# Side-chain substitutions in a minibinder against a bacterial MPN domain-containing protein

The binder covered a mixed surface on its target, a bacterial MPN domain-containing protein. Nonpolar side chains from a helix and from neighbouring strands and loops lay among polar residues, many of them acidic.

Target sequence: MKKSVLVISKEHIDFVGKHGEEAYPGEACGIILGHIEDKEDGIFFITKDLKRAKNLSDNPLRFYLDPKDFLQIQEEADKNGLEIIGIYHTHPDHPPIASQYDLESAIEGLFYLILSILGGKPANFKGWVLDQESKVRKFVESEVRVIK

Starting minibinder, 94 residues: MKKRHITIVEIYSRKNGVRINVDSNDPEDLDLITEELEALGAKRDGNDFIYIGPKEKEDDMIMALLKIYLRRRSELREAGDISTWLFKFKEVDD

Here is the predicted structure of the unmutated complex.
Amino acid sequence: MKKSVLVISKEHIDFVGKHGEEAYPGEACGIILGHIEDKEDGIFFITKDLKRAKNLSDNPLRFYLDPKDFLQIQEEADKNGLEIIGIYHTHPDHPPIASQYDLESAIEGLFYLILSILGGKPANFKGWVLDQESKVRKFVESEVRVIK
Amino acid sequence: MKKRHITIVEIYSRKNGVRINVDSNDPEDLDLITEELEALGAKRDGNDFIYIGPKEKEDDMIMALLKIYLRRRSELREAGDISTWLFKFKEVDD
Repeated sequence: MKKSVLVISKEHIDFVGKHGEEAYPGEACGIILGHIEDKEDGIFFITKDLKRAKNLSDNPLRFYLDPKDFLQIQEEADKNGLEIIGIYHTHPDHPPIASQYDLESAIEGLFYLILSILGGKPANFKGWVLDQESKVRKFVESEVRVIK
Repeated sequence: MKKRHITIVEIYSRKNGVRINVDSNDPEDLDLITEELEALGAKRDGNDFIYIGPKEKEDDMIMALLKIYLRRRSELREAGDISTWLFKFKEVDD
């Protein structure tokens, strides 16, 4: 399986962090927009924009991205020549490790960015994609390449 | 040259249900859409999928359509093809 890499600016990481601070102690979520480039050395998810979405989950340790927000963001991305390439969400007071619920809700072909909010402050983040070659449904930790 | 697969989904949200119109040049997209929307309770009438019932089911149908799109986009990209879906949403006064 080719490696997957999310290419994302520090400014956009800070955008996720700020959203997570505002949602704390709940989970923030949103959509990563850009382009996917399939090259010999990897599959590159090139971030161009981020859009916040409403989290409809009543459980503070889960997220459920509002399907109408998702749809509206897809329509706007089409107008701007961008694709939905990933989803971000935050983990209040937990490590940036995909949970069982994250795995069960995951969509094939998207890059998942998880950022921890520890004590109300942005902390570490990790990237995840579904392993499309394994017989067992699982996330594979994937590179988040932060650019200037 | 890469082959282009095009699906157009128009969603008409109603007080007591939803009508979803689908036009596609990709029979596999149409088959997947049909299977999922009928499993959620929609009835097919030509190019329309009609659901009469509680509004909460609309969110389930929207999410199902988005999941089909993103899955198909990934599959077709691996095959060297291009998948394009166009979504339109409109609330209809009852």

The starting design met this surface with its second helix and fifth strand. Along the binder helix, E58 and D59 formed salt bridges with target K68, while I62, M63, L66 and L70 covered target P67, F70, L71, I107 and L110. Binder R73 and R77 both paired with target E83. From the strand, binder F87 and F89 rested against the target helix around L71.

All structures and binding outcomes described here were computed, and none was measured. Each variant was made from the best design at that point, called the parent, and compared with it. Substitutions always refer to the binder.

## I62Y+L70Y+R73Y+F89R

With I62Y+L70Y+R73Y+F89R installed, the design was predicted to be a far inferior binder. In the parent, I62, L70 and F89 had supplied nonpolar packing, and R73 had bonded to target E83 and the backbone of target I84. The variant could not be placed reliably on the target, so its contacts were unknown. Crowding and the loss of a charge pair were plausible causes, but no single substitution could be blamed. The starting design remained the parent.

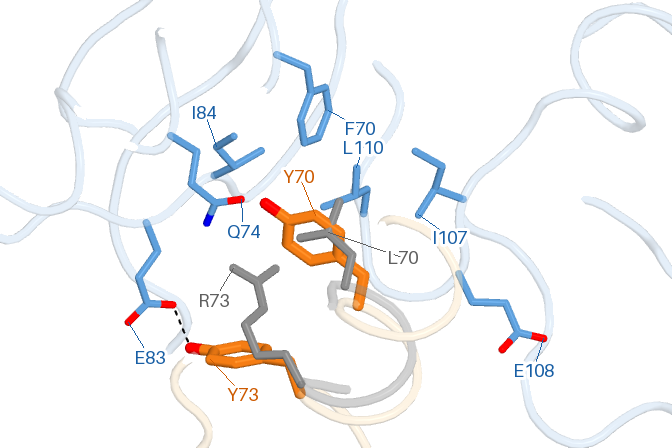
Binder L70Y and R73Y near target F70, E83, I84 and I107, with old side chains in gray, new ones in orange and target residues in blue. These views use one predicted model apiece and draw its polar contacts as dashes; the discussion ignores those that don't recur across predictions.

## R73N+F89N

R73N+F89N greatly weakened predicted affinity for the target and was discarded. Binder N73 only grazed target E83, losing the salt bridge and the hydrogen bond to the target I84 backbone. Binder N89 still met target L71 but no longer engaged target K68 or E75, and binder D59 lost its salt bridge to target K68. Asparagine was probably too short to replace either side chain, although the two effects were not separated.

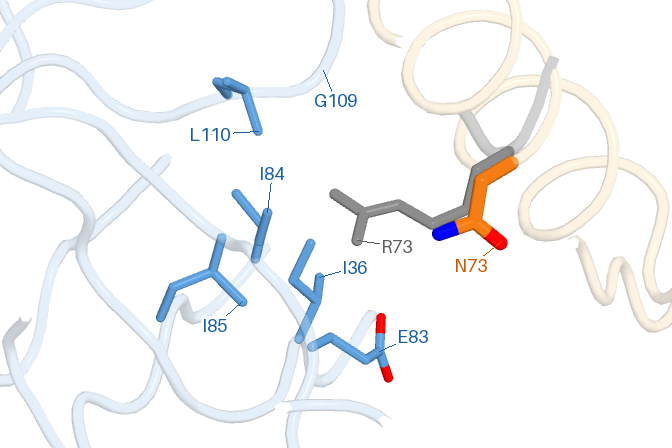
Binder R73N beside target I36, E83, I84 and I85.

## L66Y

Modelled binding with L66Y worsened, and leucine was retained. Binder L66 had lain against target F70 and L71. Tyrosine kept the former contact but exchanged the latter for packing and a hydrogen bond with target Q74. Elsewhere, binder L70 left target F70, binder F87 left target Q74, and binder R77 lost its salt bridge to target E83. The larger ring appeared to unsettle its neighbours at a cost that new contacts, including those with target G109 and D38, did not repay.

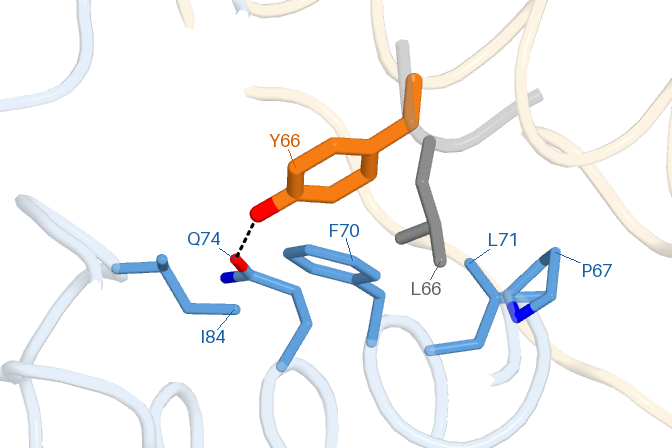
Binder L66Y among target P67, F70, L71, Q74 and I84.

## K67N+F87W

Carrying K67N+F87W, the design was expected to be an inferior binder, and the parent stood. Binder N67 met target I107 as lysine had. Binder W87 preserved the contacts with target L71 and Q74 and extended to target E75, but the backbone hydrogen bond from binder F89 to that glutamate disappeared. The bulkier ring may have disturbed the strand, though removing a positive charge near an acidic surface could also have contributed.

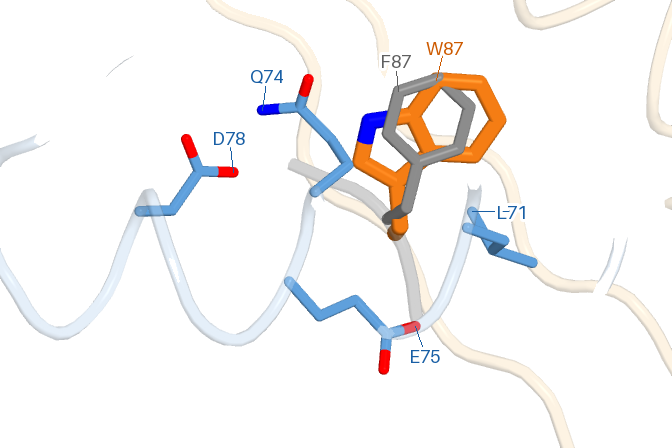
Binder F87W with target L71, Q74, E75 and D78.

## M63N+R77K

M63N+R77K sharply reduced computed affinity and was not kept. Binder M63 had covered target P67 and F70, while binder R77 had leaned on target I36 and paired with target E83. No dependable arrangement of the new complex emerged. A polar amide would be a poor partner for proline and phenylalanine, and lysine lacks the broad hydrogen-bonding group of arginine, so either change might have been responsible.

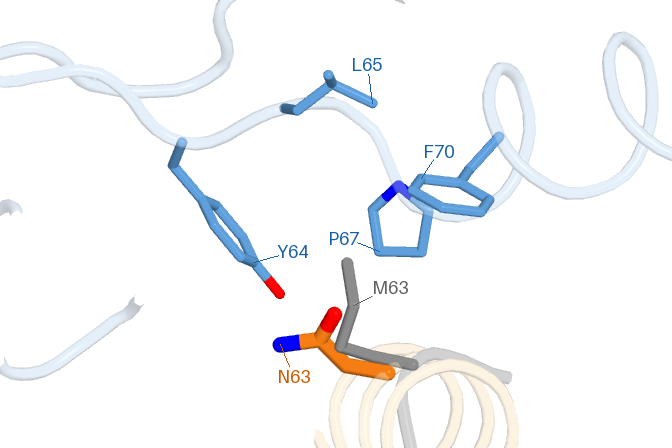
Binder M63N near target Y64, L65, P67 and F70.

## E78K

Predicted binding with E78K improved, and this variant became the parent. On the second binder helix, E78 had scarcely reached target Q132, whereas K78 formed a hydrogen bond with that loop residue. Because the substitution was made alone, the gain belonged to it. The new bond was the likely reason, perhaps helped by a charge better suited to the acidic surface.

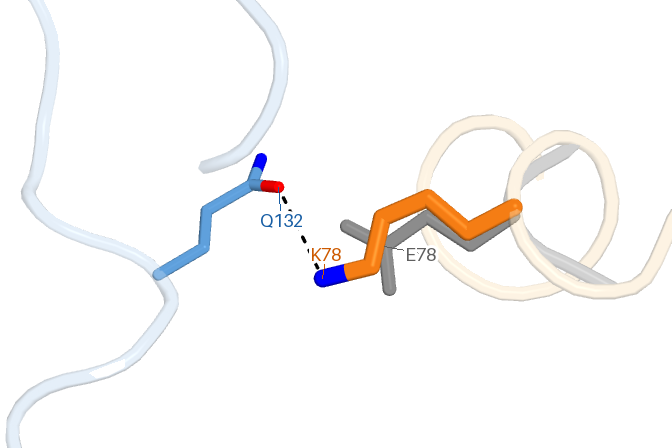
Binder E78K and target Q132.

## R4Y+L70F

With R4Y+L70F in place, the design was predicted to be a superior binder, and both substitutions were carried forward. Binder F70 kept the leucine's contacts with target F70, I107 and L110 and also reached target I84. Binder R77 gained contact with target D38, although binder I62 and L66 withdrew from target K68 and L71, respectively. Binder position 4 had no lasting contact in either form. Fuller occupation of the nonpolar patch was therefore the likelier explanation, but L70F was not tested alone.

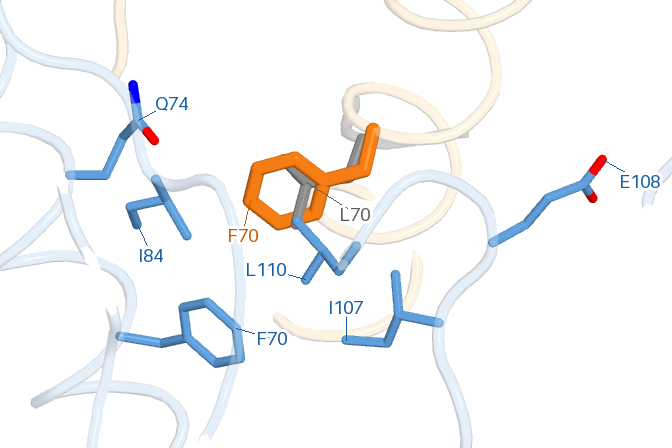
Binder L70F among target F70, I84, I107 and L110.

## I11L+F70L+R71L+W85F

I11L+F70L+R71L+W85F severely weakened modelled affinity and was set aside. Leucine at binder position 70 held target I107 and L110 but lost target F70 and I84. Binder L71 hardly met target E108, against which the arginine had rested, and binder S74 lost a hydrogen bond to target Q132. Binder positions 11 and 85 were marginal contacts before and after, which pointed tentatively to the helix substitutions.

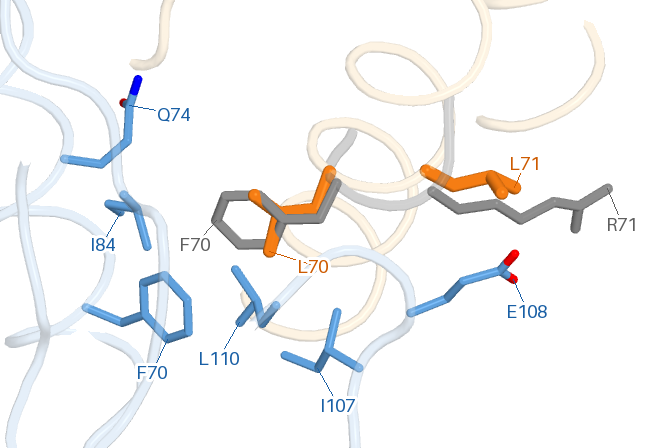
Binder F70L and R71L near target F70, I84, I107, E108 and L110.

## Y69K+F70L+R71L+L86M

Computed binding with Y69K+F70L+R71L+L86M worsened greatly, leaving the parent in place. Binder K69 made a hydrogen bond to target Q74, which tyrosine had only brushed, and binder M86 lost a faint contact with target D78. Binder L70 again missed target F70 and I84, and binder L71 largely released target E108. The recurrence implicated F70L, R71L or both, without distinguishing them.

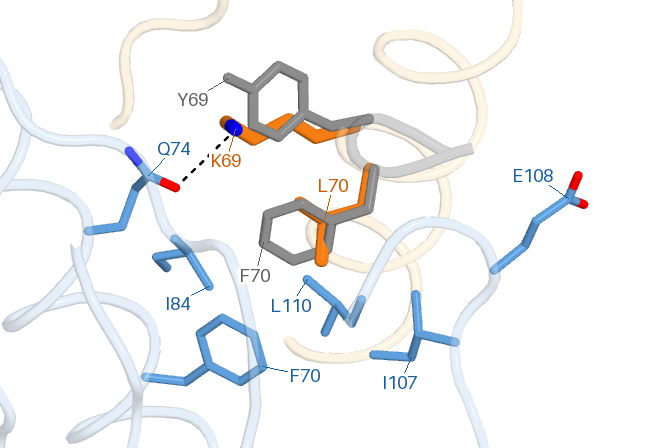
Binder F70L and Y69K near target F70, Q74, I84, I107 and L110.

## L76K+L86K

With L76K+L86K installed, the design was expected to be a roughly equivalent binder, and it was not adopted. Binder position 76 made no persistent contact as either residue, and position 86 stayed at the fringe of target D78. The added positive charges apparently found no firm partner.

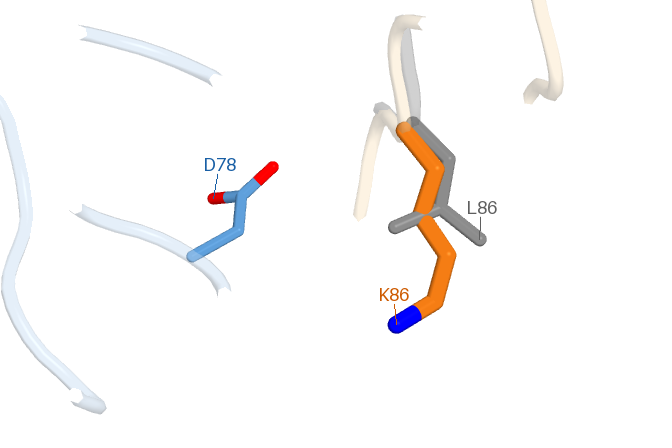
Binder L86K beside target D78.

## L86K

L86K alone left predicted affinity essentially as it was, and the parent was unchanged. Like the leucine, binder K86 only skimmed target D78 and formed no salt bridge. Together with the preceding variant, this suggested that both lysines were tolerated, with no gain from one masking a loss from the other.

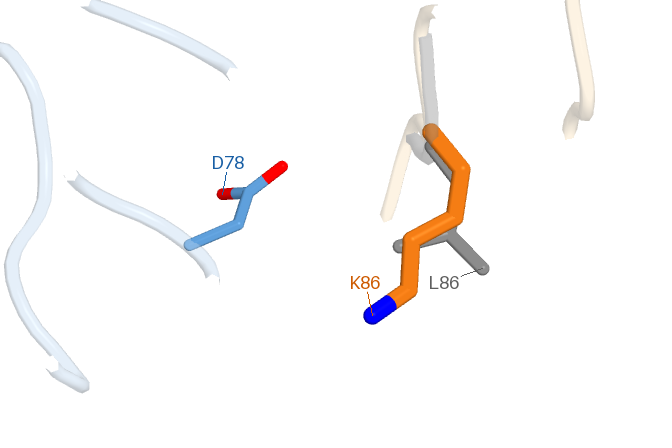
The single binder substitution L86K with target D78.

## I11L+D59E+R73N+F87M

Modelled binding with I11L+D59E+R73N+F87M became far worse, and the variant was dropped. Binder E59 stayed against target P67 but lost the salt bridge to target K68 and lay near the like charge of target D66. Binder N73 again forfeited the bonds to target E83 and I84. Binder M87 retained target L71 but not Q74, and binder L11 lost an already tenuous contact. The damage may have been cumulative, although R73N had now accompanied a large decline twice.

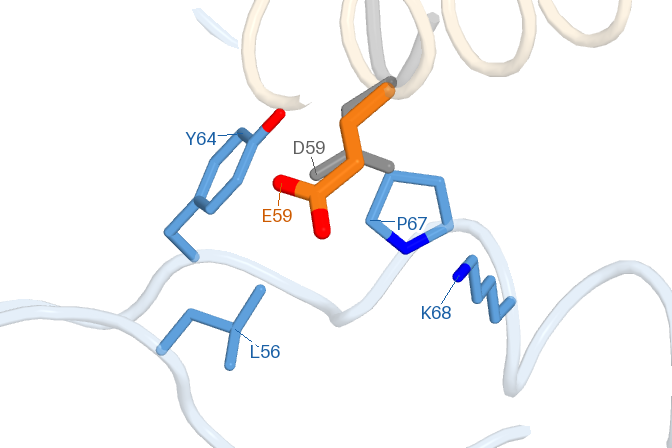
Binder D59E near target L56, Y64, P67 and K68.

## Y12F+R14Y+I68L+Y69H

Bearing Y12F+R14Y+I68L+Y69H, the design was predicted to be a superior binder and became the parent. Binder positions 12, 14 and 68 had no stable contact with the target before or after, and binder H69 approached target Q74 as lightly as tyrosine had. Binder L66 did regain target L71. The contacts of the substituted residues did not explain the improvement, and none could be credited individually.

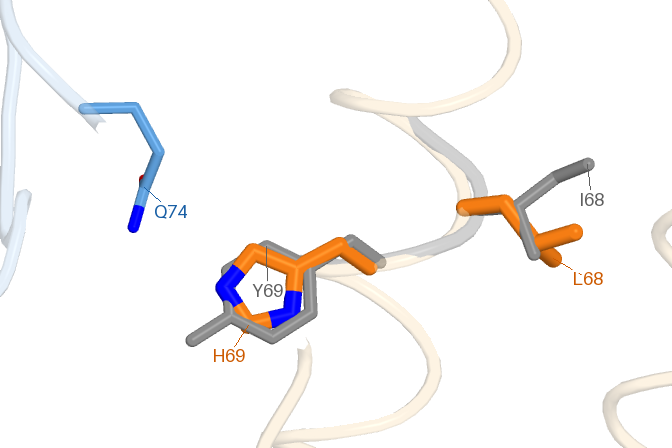
Binder Y69H and I68L with target Q74.

## P27K+F70I+K78E+F87Q

P27K+F70I+K78E+F87Q greatly lowered computed affinity and was rejected. Binder I70 touched target F70, I107, G109 and L110 but no longer I84. Binder E78 gave up the hydrogen bond to target Q132, reversing an earlier gain. Binder Q87 and L66 both lost target Q74, although binder H69 now bonded to it. Binder position 27 remained out of steady contact, so the other substitutions probably accounted for the decline.

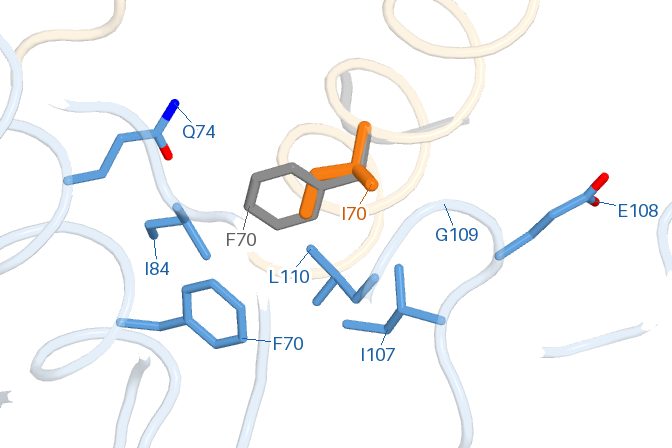
Binder F70I among target F70, I84, I107, G109 and L110.

## F70L+F87L

Predicted binding with F70L+F87L worsened steeply, and the parent was retained. Binder L70 lost target I84, while binder L87 kept target L71 but lost Q74. Binder L66 also left target Q74, and binder R77 shifted from target D38 to a salt bridge with target E83. Since both replacements were nonpolar, the size or shape of phenylalanine seemed to matter at one or both positions.

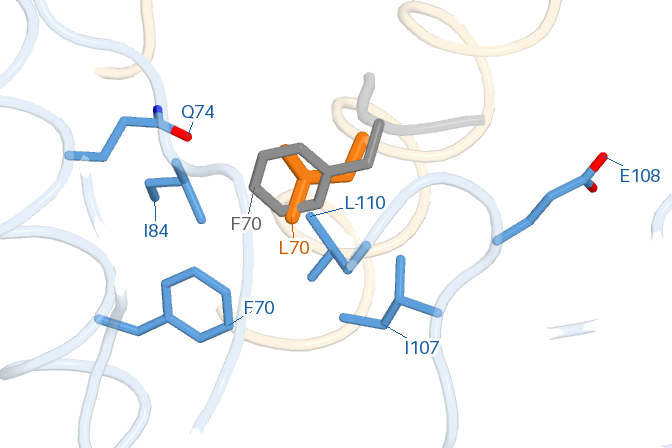
Binder F70L near target F70, Q74, I84, I107 and L110.

## R4Y+Y12F+R14Y+I68L+Y69H+L70F+E78K

The best design overall combined E78K, R4Y+L70F and Y12F+R14Y+I68L+Y69H. It was predicted to bind far better than the starting design, and its interface was modelled with confidence.

Final sequence: MKKYHITIVEIFSYKNGVRINVDSNDPEDLDLITEELEALGAKRDGNDFIYIGPKEKEDDMIMALLKLHFRRRSELRKAGDISTWLFKFKEVDD

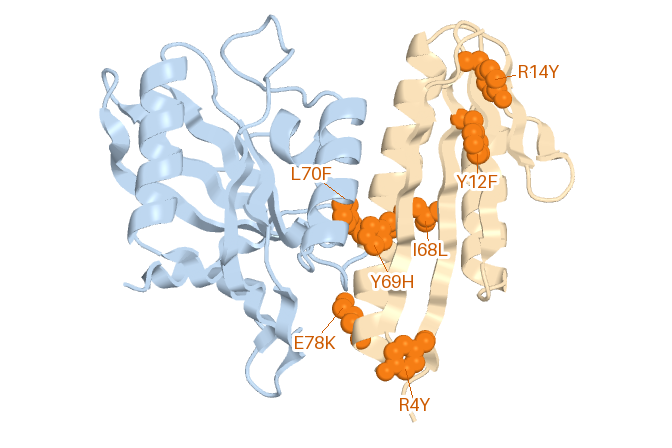
The whole final complex, with the target in pale blue, the binder in pale orange and side chains that differ from the start as orange spheres.

The predictions favored a nonpolar helix face, with binder I62, M63 and L66 over target P67, F70 and L71. Phenylalanine was preferred at binder position 70, where it reached target I84 as well as F70, I107 and L110, and at binder positions 87 and 89, against the target helix. Charged residues completed the interface: binder E58 and D59 faced target K68, binder R73 bonded to target E83 and I84, binder R77 paired with target D38, and binder K78 reached target Q132.

The predictions disfavored tyrosine at binder position 66. Less certainly, because the changes came in combinations, they disfavored leucine, isoleucine or tyrosine at 70, smaller side chains or tryptophan at 87, polar residues at 63 and 89, and loss of arginine at 71, 73 or 77. Lysines lacking a partner added nothing evident. Overall, they favored closely fitted nonpolar side chains, flanked by charged ones able to reach a specific partner on the target.